An aspartate on a helix, close to an exposed leucine and methionine, is the most distinctive residue of this site: a negative charge at the edge of a greasy patch. It belongs to a plasmid maintenance system killer protein from Candidatus Fraserbacteria, possibly shown here as a single domain.

Target: MVTCLVAIRGFKDKGLRELFNHGRTGKIARSHYAKSLMILDFLNAMGDISDCYGRFEFHKLKGKRKGEYAMSISGNYRICFKWDGKDVYDLQYKDYH

Starting design, a 78-residue minibinder: MRRRERRQVLRPRLSRREIRRAFEEARRAVREGRATLSFEMEGGIAILTLREGEPSPLSVPNLLRRLEIYEEAYRAAQ

Predicted complex (target, then binder):
């Protein structure tokens, strides 16, 4: 009953939502499925945002993306998300090239 | 709280039969309906963790598909 674990509150990205909920999507490269799901399952089961340190190249974004964080999938691809002090939300799959 | 209870450590060079067996054990645990799942893979070693006691918003079919995807990824990394 106590919400000791972080949860994913929602996705901004339809591809990530489909992948998370159904294990398939036409919007994300199949070679990225396992790593993306590792990241998502980690975020949905961690105890606090501090558990992200040292994992998946976790880092804060700055400037106009203040309040956003990123984790690396492969190459230039990232999962970006926001943190409200309790849960993660607005998850996105992004290509940074 | 007491434990991230069932950890399976998948070392390098497991046979195809050994890999299938490990993931079938995980599938059995998932079908019992009470586990969250995490998977880590680095340097040819994988750790599959099943945590009891946390209700998951993920359905059993969804978790089983996770295991399919993770098994494929692990085999491809060998």
């Amino acid at each position: 009953m106590v919400t000791c674990l972080v949860a994913i509150r929602g996705f901004k990205d339809k591809g990530l939502r489909e992948l998370f909920n159904h294990g398939r999507t036409g919007k994300i490269a199949r070679s990225h499925y396992a790593k993306s799901l590792m990241i998502l399952d980690f975020l949905n089961a961690m105890g606090d945002i501090s558990d992200c340190y040292g994992r998946f190249e976790f880092h804060k974004l700055k400037g106009k993306r203040k309040g956003e964080y990123a984790m690396s999938i492969s190459g230039n691809y990232r999962i970006c998300f926001k943190w409200d002090g309790k849960d993660v939300y607005d998850l996105q799959y992004k290509d940074y090239h | 709280m007491r434990r991230r209870e069932r950890r399976q450590v998948l070392r390098p060079r497991l046979s195809r039969r050994e890999i299938r067996r490990a993931f079938e054990e995980a599938r059995r645990a998932v079908r019992e309906g009470r586990a969250t799942l995490s998977f880590e893979m680095e340097g040819g070693i994988a750790i599959l963790t099943l945590r009891e006691g946390e209700p998951s918003p993920l359905s059993v079919p969804n978790l089983l598909r996770r295991l399919e995807i993770y098994e494929e990824a692990y085999r491809a990394a060998q």

All structures here are computed, and every effect on binding comes from a calculated score for the interface, with no experiment behind it. Each step makes a mutation in the incumbent, the best design so far, and is compared with it.

## Step 1: Position 40

What does E40->K do in the binder's second strand?

Result: The variant ranks lower. E40 forms a salt bridge with target R55, whereas the lysine finds no steady partner. Reversing the charge probably turns attraction into repulsion. The neighbours shift too: binder M41 leaves target M38 for R55, and binder L58 loses target F20.

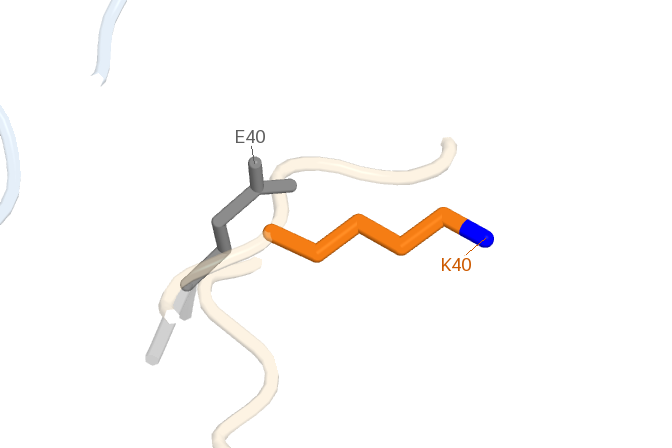
E40->K, with the old binder laid onto the new pose, shows the old side chain in gray and the new in orange; target residues, blue in close-ups, are too distant to draw. These views use one predicted model apiece and draw its polar contacts as dashes; the description keeps to bonds found in a majority of the models.

## Step 2: Position 70

How does Y70->V fare in the binder's second helix?

Result: It is inferior by the score. Y70 lies against target L37 and M38, hydrogen-bonds to their backbone and also hydrogen-bonds to target D41. Valine keeps none of this, presumably because it lacks both the ring's reach and the hydroxyl.

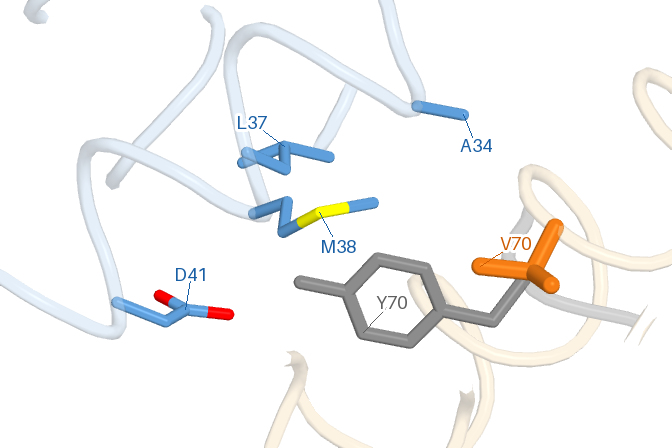
Y70->V is shown with target A34, L37, M38 and D41.

## Step 3: Position 66

What follows from R66->M, a turn earlier in that helix?

Result: The modelled interaction gets far weaker, and the variant cannot be placed reliably on the target. R66 forms a salt bridge with target D41, hydrogen-bonds to the backbone of F20 and rests against F20, L37 and D41. Methionine offers a long, greasy chain but no charge or hydrogen-bond donor, which suggests that the arginine's polar tip matters.

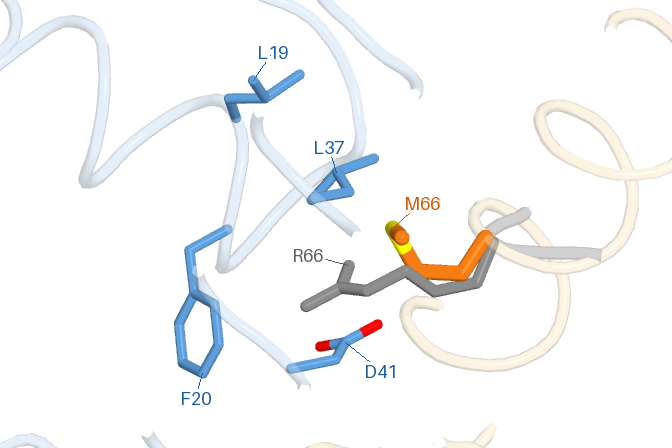
R66->M, laid onto the earlier design's pose, is shown with target L19, F20, L37 and D41.

## Step 4: Position 40

How does E40->M compare with the incumbent?

Result: It ranks about the same and is not kept. The salt bridge with target R55 gives way to contact with target F56. A nonpolar contact can apparently stand in for the ion pair, so the lysine in step 1 may have suffered from its positive charge more than from the missing bridge.

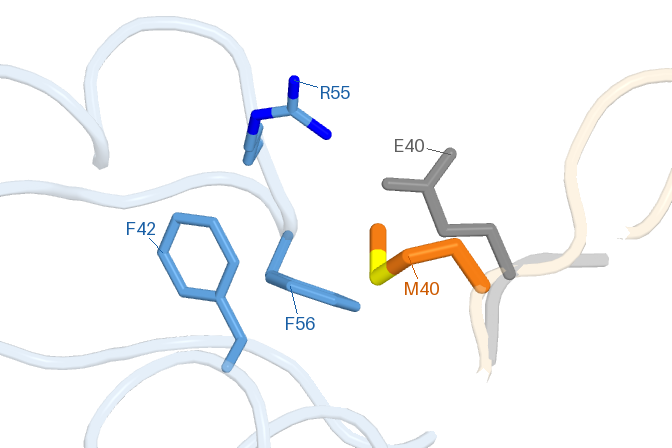
E40->M is shown with target F42, R55 and F56.

## Step 5: Position 66

What is the effect of R66->Q?

Result: The mutation is predicted to be very harmful, and no trustworthy binding arrangement emerges. Glutamine can donate hydrogen bonds, but it is shorter than arginine and uncharged. Taken with the methionine, this points to a need for positive charge with enough reach to bridge target D41 and the F20 backbone.

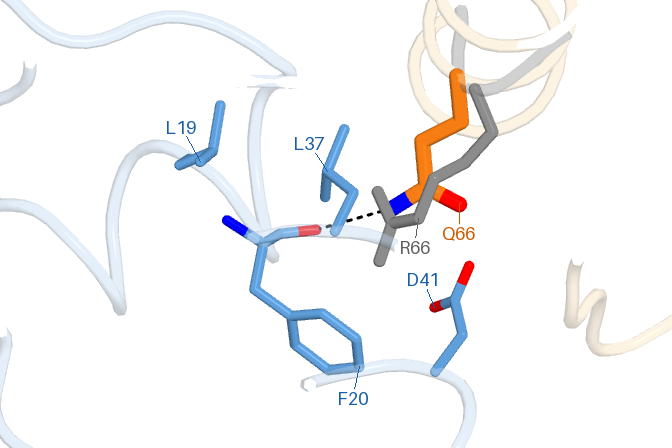
R66->Q is shown with target L19, F20, L37 and D41.

## Step 6: Position 57

What happens with P57->L, in the loop before the binder's second helix?

Result: The ranking hardly moves, and the incumbent stays. The proline only grazes target N44, and the leucine has no lasting contact. Neighbouring binder L58 loses target F20 at no evident net cost, so that loss alone need not explain a poorer outcome.

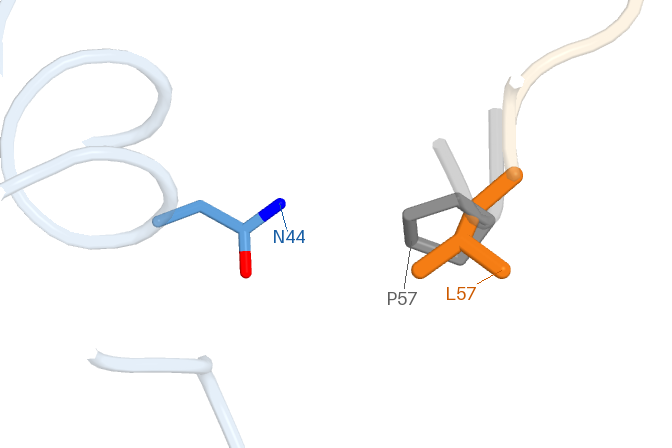
P57->L is shown with target N44.

## Step 7: Position 62

Where does N62->S, in the binder's second helix, leave the design?

Result: The variant is superior by the score and becomes the incumbent. The asparagine hydrogen-bonds to the backbone of target F20 and N21, while serine keeps only the bond to N21. Binder L58 gains contact with N21, and binder R66 loses some packing against F20 and D41 but retains its salt bridge. The smaller side chain may let this region settle more comfortably, though the contacts do not prove it.

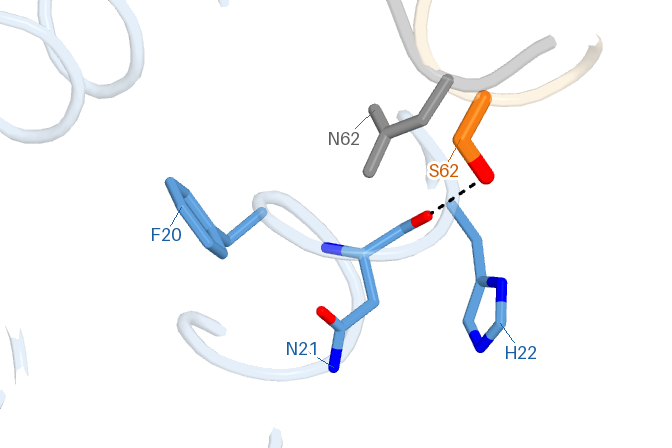
N62->S is shown with target F20, N21 and H22.

## Step 8: Position 13

What does R13->G do in a loop early in the binder?

Result: The modelled interaction gets stronger, and the mutation is carried forward with S62. Neither residue touches the target steadily, but binder P57 now meets target F20. The effect seems indirect, perhaps through glycine's backbone freedom or the removal of a positive charge from an arginine-rich stretch.

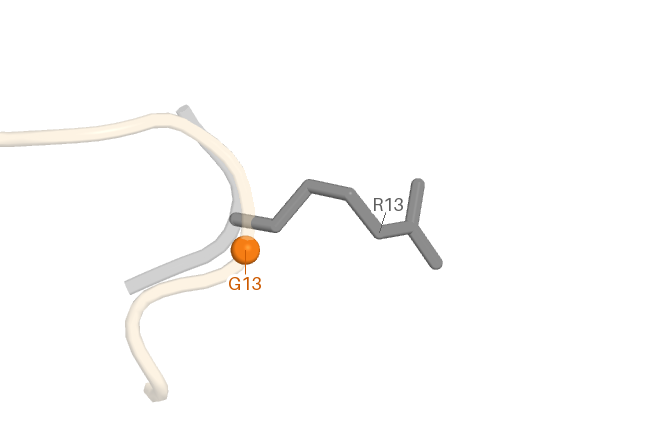
R13->G is shown, with no target residue near enough to draw.

## Step 9: Position 37

How does L37->V fare in the binder's second strand?

Result: It ranks lower. Leucine and valine alike only brush target D41, so the differences lie elsewhere. Binder M41 loses target M38, and binder P57 and L58 lose target F20, although binder R65 gains a hydrogen bond to the backbone of target H22. The leucine may help hold other binder residues in position.

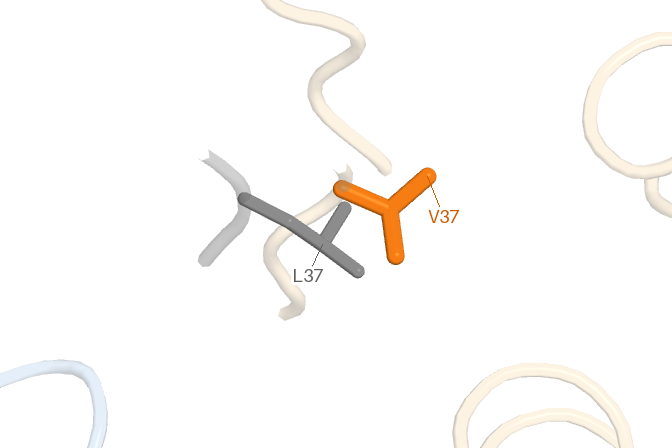
Binder L37->V is shown, with no target residue close by.

## Step 10: Position 58

What comes of L58->Q, in the loop leading to the second helix?

Result: The variant is far inferior by the score. L58 rests against target F20 and N21. Glutamine keeps N21 but trades packing against F20 for a hydrogen bond to its backbone. Binder S62 gains target H22, while binder P57 loses F20, I69 loses G23, and Y70 loses its bond to the M38 backbone. A polar group seems a poor fit beside the phenylalanine, and the disturbance spreads along the helix.

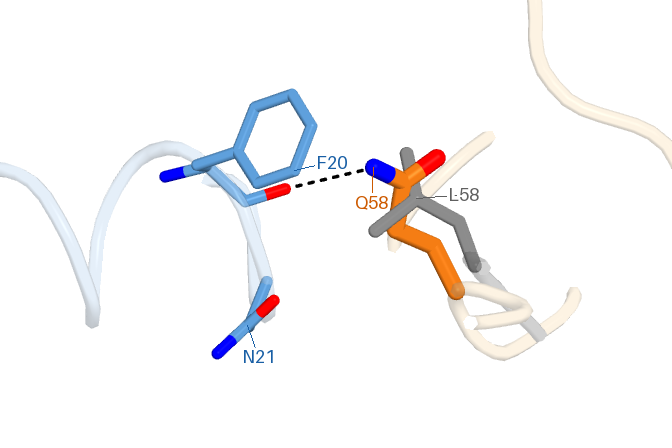
L58->Q is shown with target F20 and N21.

## Step 11: Position 3

What is the effect of R3->L, near the binder's N-terminus?

Result: It is predicted to be harmless but brings no gain, so it is not adopted. The arginine has no steady partner in this incumbent, and the leucine just skims target V2. So marginal a contact probably buries little nonpolar surface.

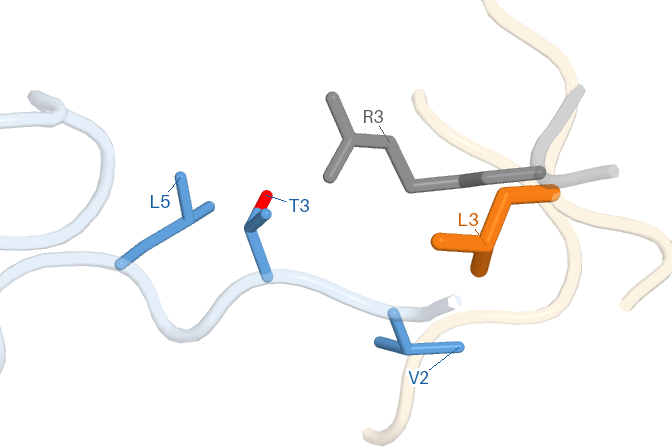
R3->L is shown with target V2, T3 and L5.

## Step 12: Position 46

How does A46->G, in the binder's third strand, compare?

Result: The mutation is predicted to be helpful and joins G13 and S62 in the incumbent. Neither alanine nor glycine has a steady contact with the target. Removing the methyl group could let the strand adjust, but the contacts leave the gain unexplained.

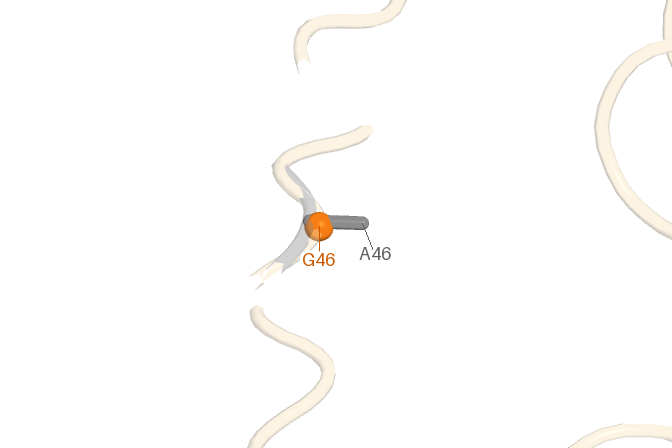
A46->G is shown, with no target residue within drawing range.

## Step 13: Position 39

What happens with F39->K in the binder's second strand?

Result: The design ranks far lower. F39 lies against target M38, a favorable pairing of an aromatic ring with a flexible, sulfur-containing chain. Lysine touches target A45 instead. Binder E40 also loses its salt bridge with target R55, and binder L58 loses target F20. The ring probably helps seat the whole strand.

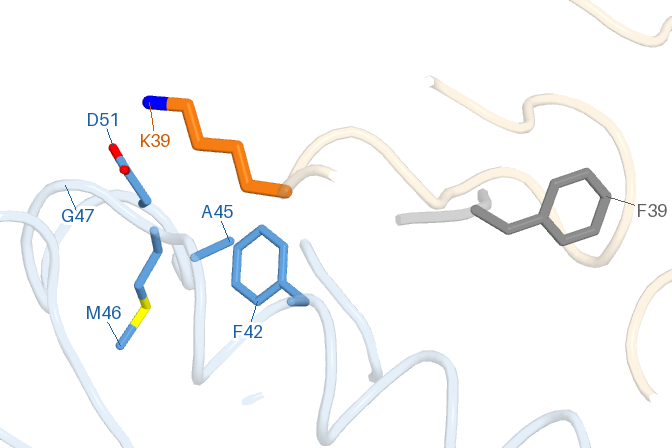
F39->K, with the old binder laid onto the new pose, is shown with target F42, A45, M46, G47 and D51.

## Step 14: Position 3

What does R3->A do to the design?

Result: The score is essentially unchanged, and the incumbent stands. In the current model, R3 leans on target L5, a contact that alanine gives up. With leucine also tolerated here, this position appears to contribute little.

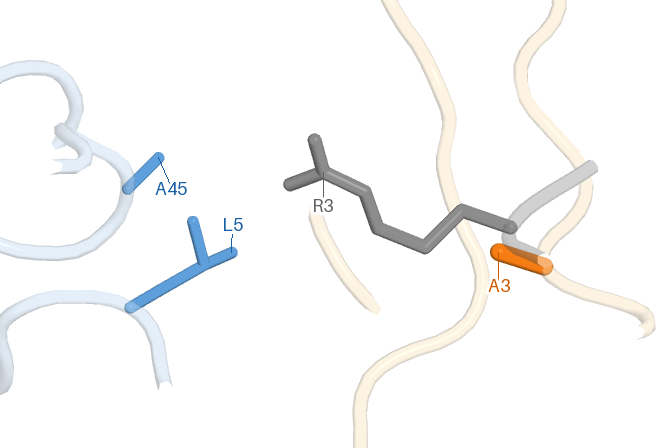
R3->A is shown with target L5 and A45.

## Step 15: Position 36

How does T36->V fare in the binder's second strand?

Result: It ranks level with the incumbent and is not kept. Neither residue engages the target steadily. Valine replaces threonine's hydroxyl with a methyl while keeping the branched shape that suits a strand, which may be why little changes.

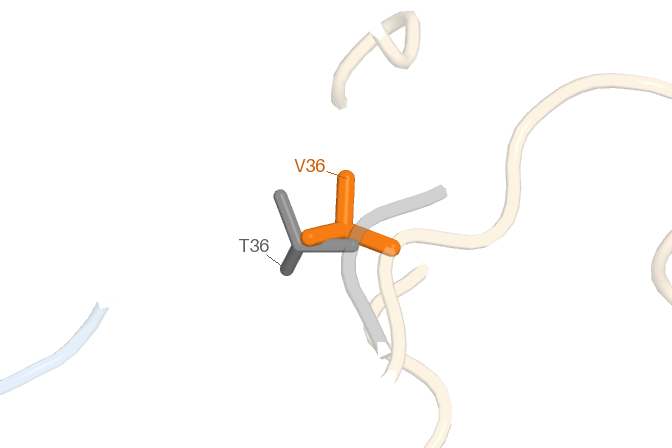
T36->V is shown, with no target residue near enough to appear.

## Step 16: Position 16

What follows from R16->E in the binder's first helix?

Result: The modelled interaction is about as strong as before, and the incumbent remains. Neither side chain has a steady target partner. Unlike the charge reversal at position 40, this one breaks no salt bridge to the target, which probably explains the tolerance.

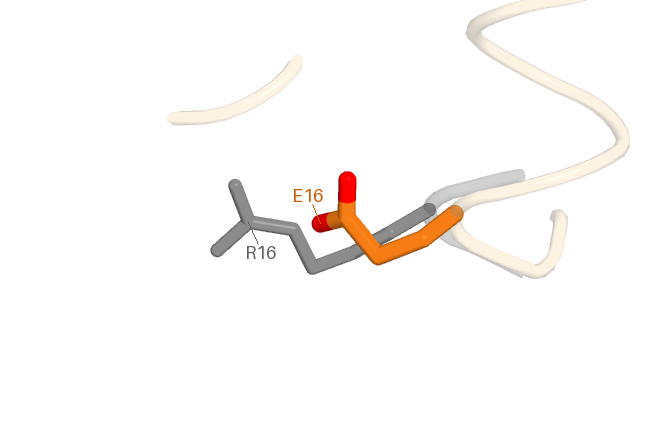
R16->E is shown, with no target residue nearby.

## Step 17: Position 37

Where does L37->P, in the binder's second strand, leave the design?

Result: It is predicted to be harmful. Proline, like leucine, has only a glancing contact with target D41. Binder R66 regains packing against target F20, but binder L58 loses F20 and binder Y70 loses its bond to the M38 backbone. Proline lacks a backbone NH and often distorts strands. Since strand-friendly valine also ranks lower, leucine's own size and shape probably matter too.

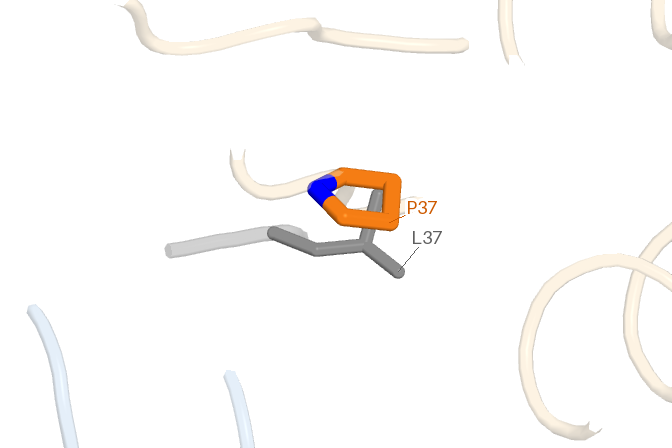
Binder L37->P is shown, with no target residue close enough to draw.

## What the target wants

The best design combines R13->G + A46->G + N62->S. It ranks far higher than the start, and its interface is predicted with confidence.

Final design: MRRRERRQVLRPGLSRREIRRAFEEARRAVREGRATLSFEMEGGIGILTLREGEPSPLSVPSLLRRLEIYEEAYRAAQ

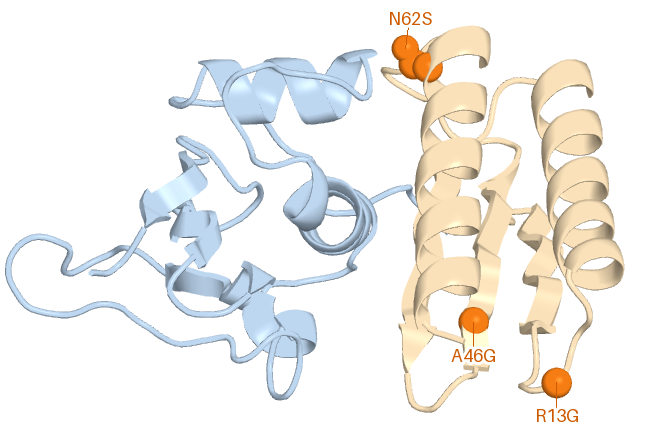
The whole final complex shows the target in pale blue and the binder in pale orange, with orange spheres marking side chains that differ from the start.

The predictions favor a binder helix that serves both the charged and the greasy parts of the site. Position 66 wants arginine, which pairs with target D41 and reaches the F20 backbone. Position 70 wants a large ring with a hydrogen-bonding tip, as tyrosine provides for target L37, M38 and D41. Small, polar serine is preferred to asparagine at 62, beside the target N21 backbone. Binder I69 covers target G23, Y33, A34 and L37, and binder R65 touches G23 while sitting near the like charges of R24 and R30, but neither position is varied here.

Around the helix, the predictions favor hydrophobic side chains: leucine at 58 against target F20, and phenylalanine at 39 against target M38, which binder M41 also touches. Position 40 accepts glutamate for target R55 or methionine for target F56. Leucine at binder 37 and glycines at 13 and 46 are favored, apparently for indirect reasons, while positions 3, 16, 36 and 57 tolerate the mutations tried.

The changes to avoid, by these predictions, are an uncharged residue at 66, polar or charged replacements at 58 and 39, a small side chain at 70, a positive charge at 40, and valine or proline at binder 37.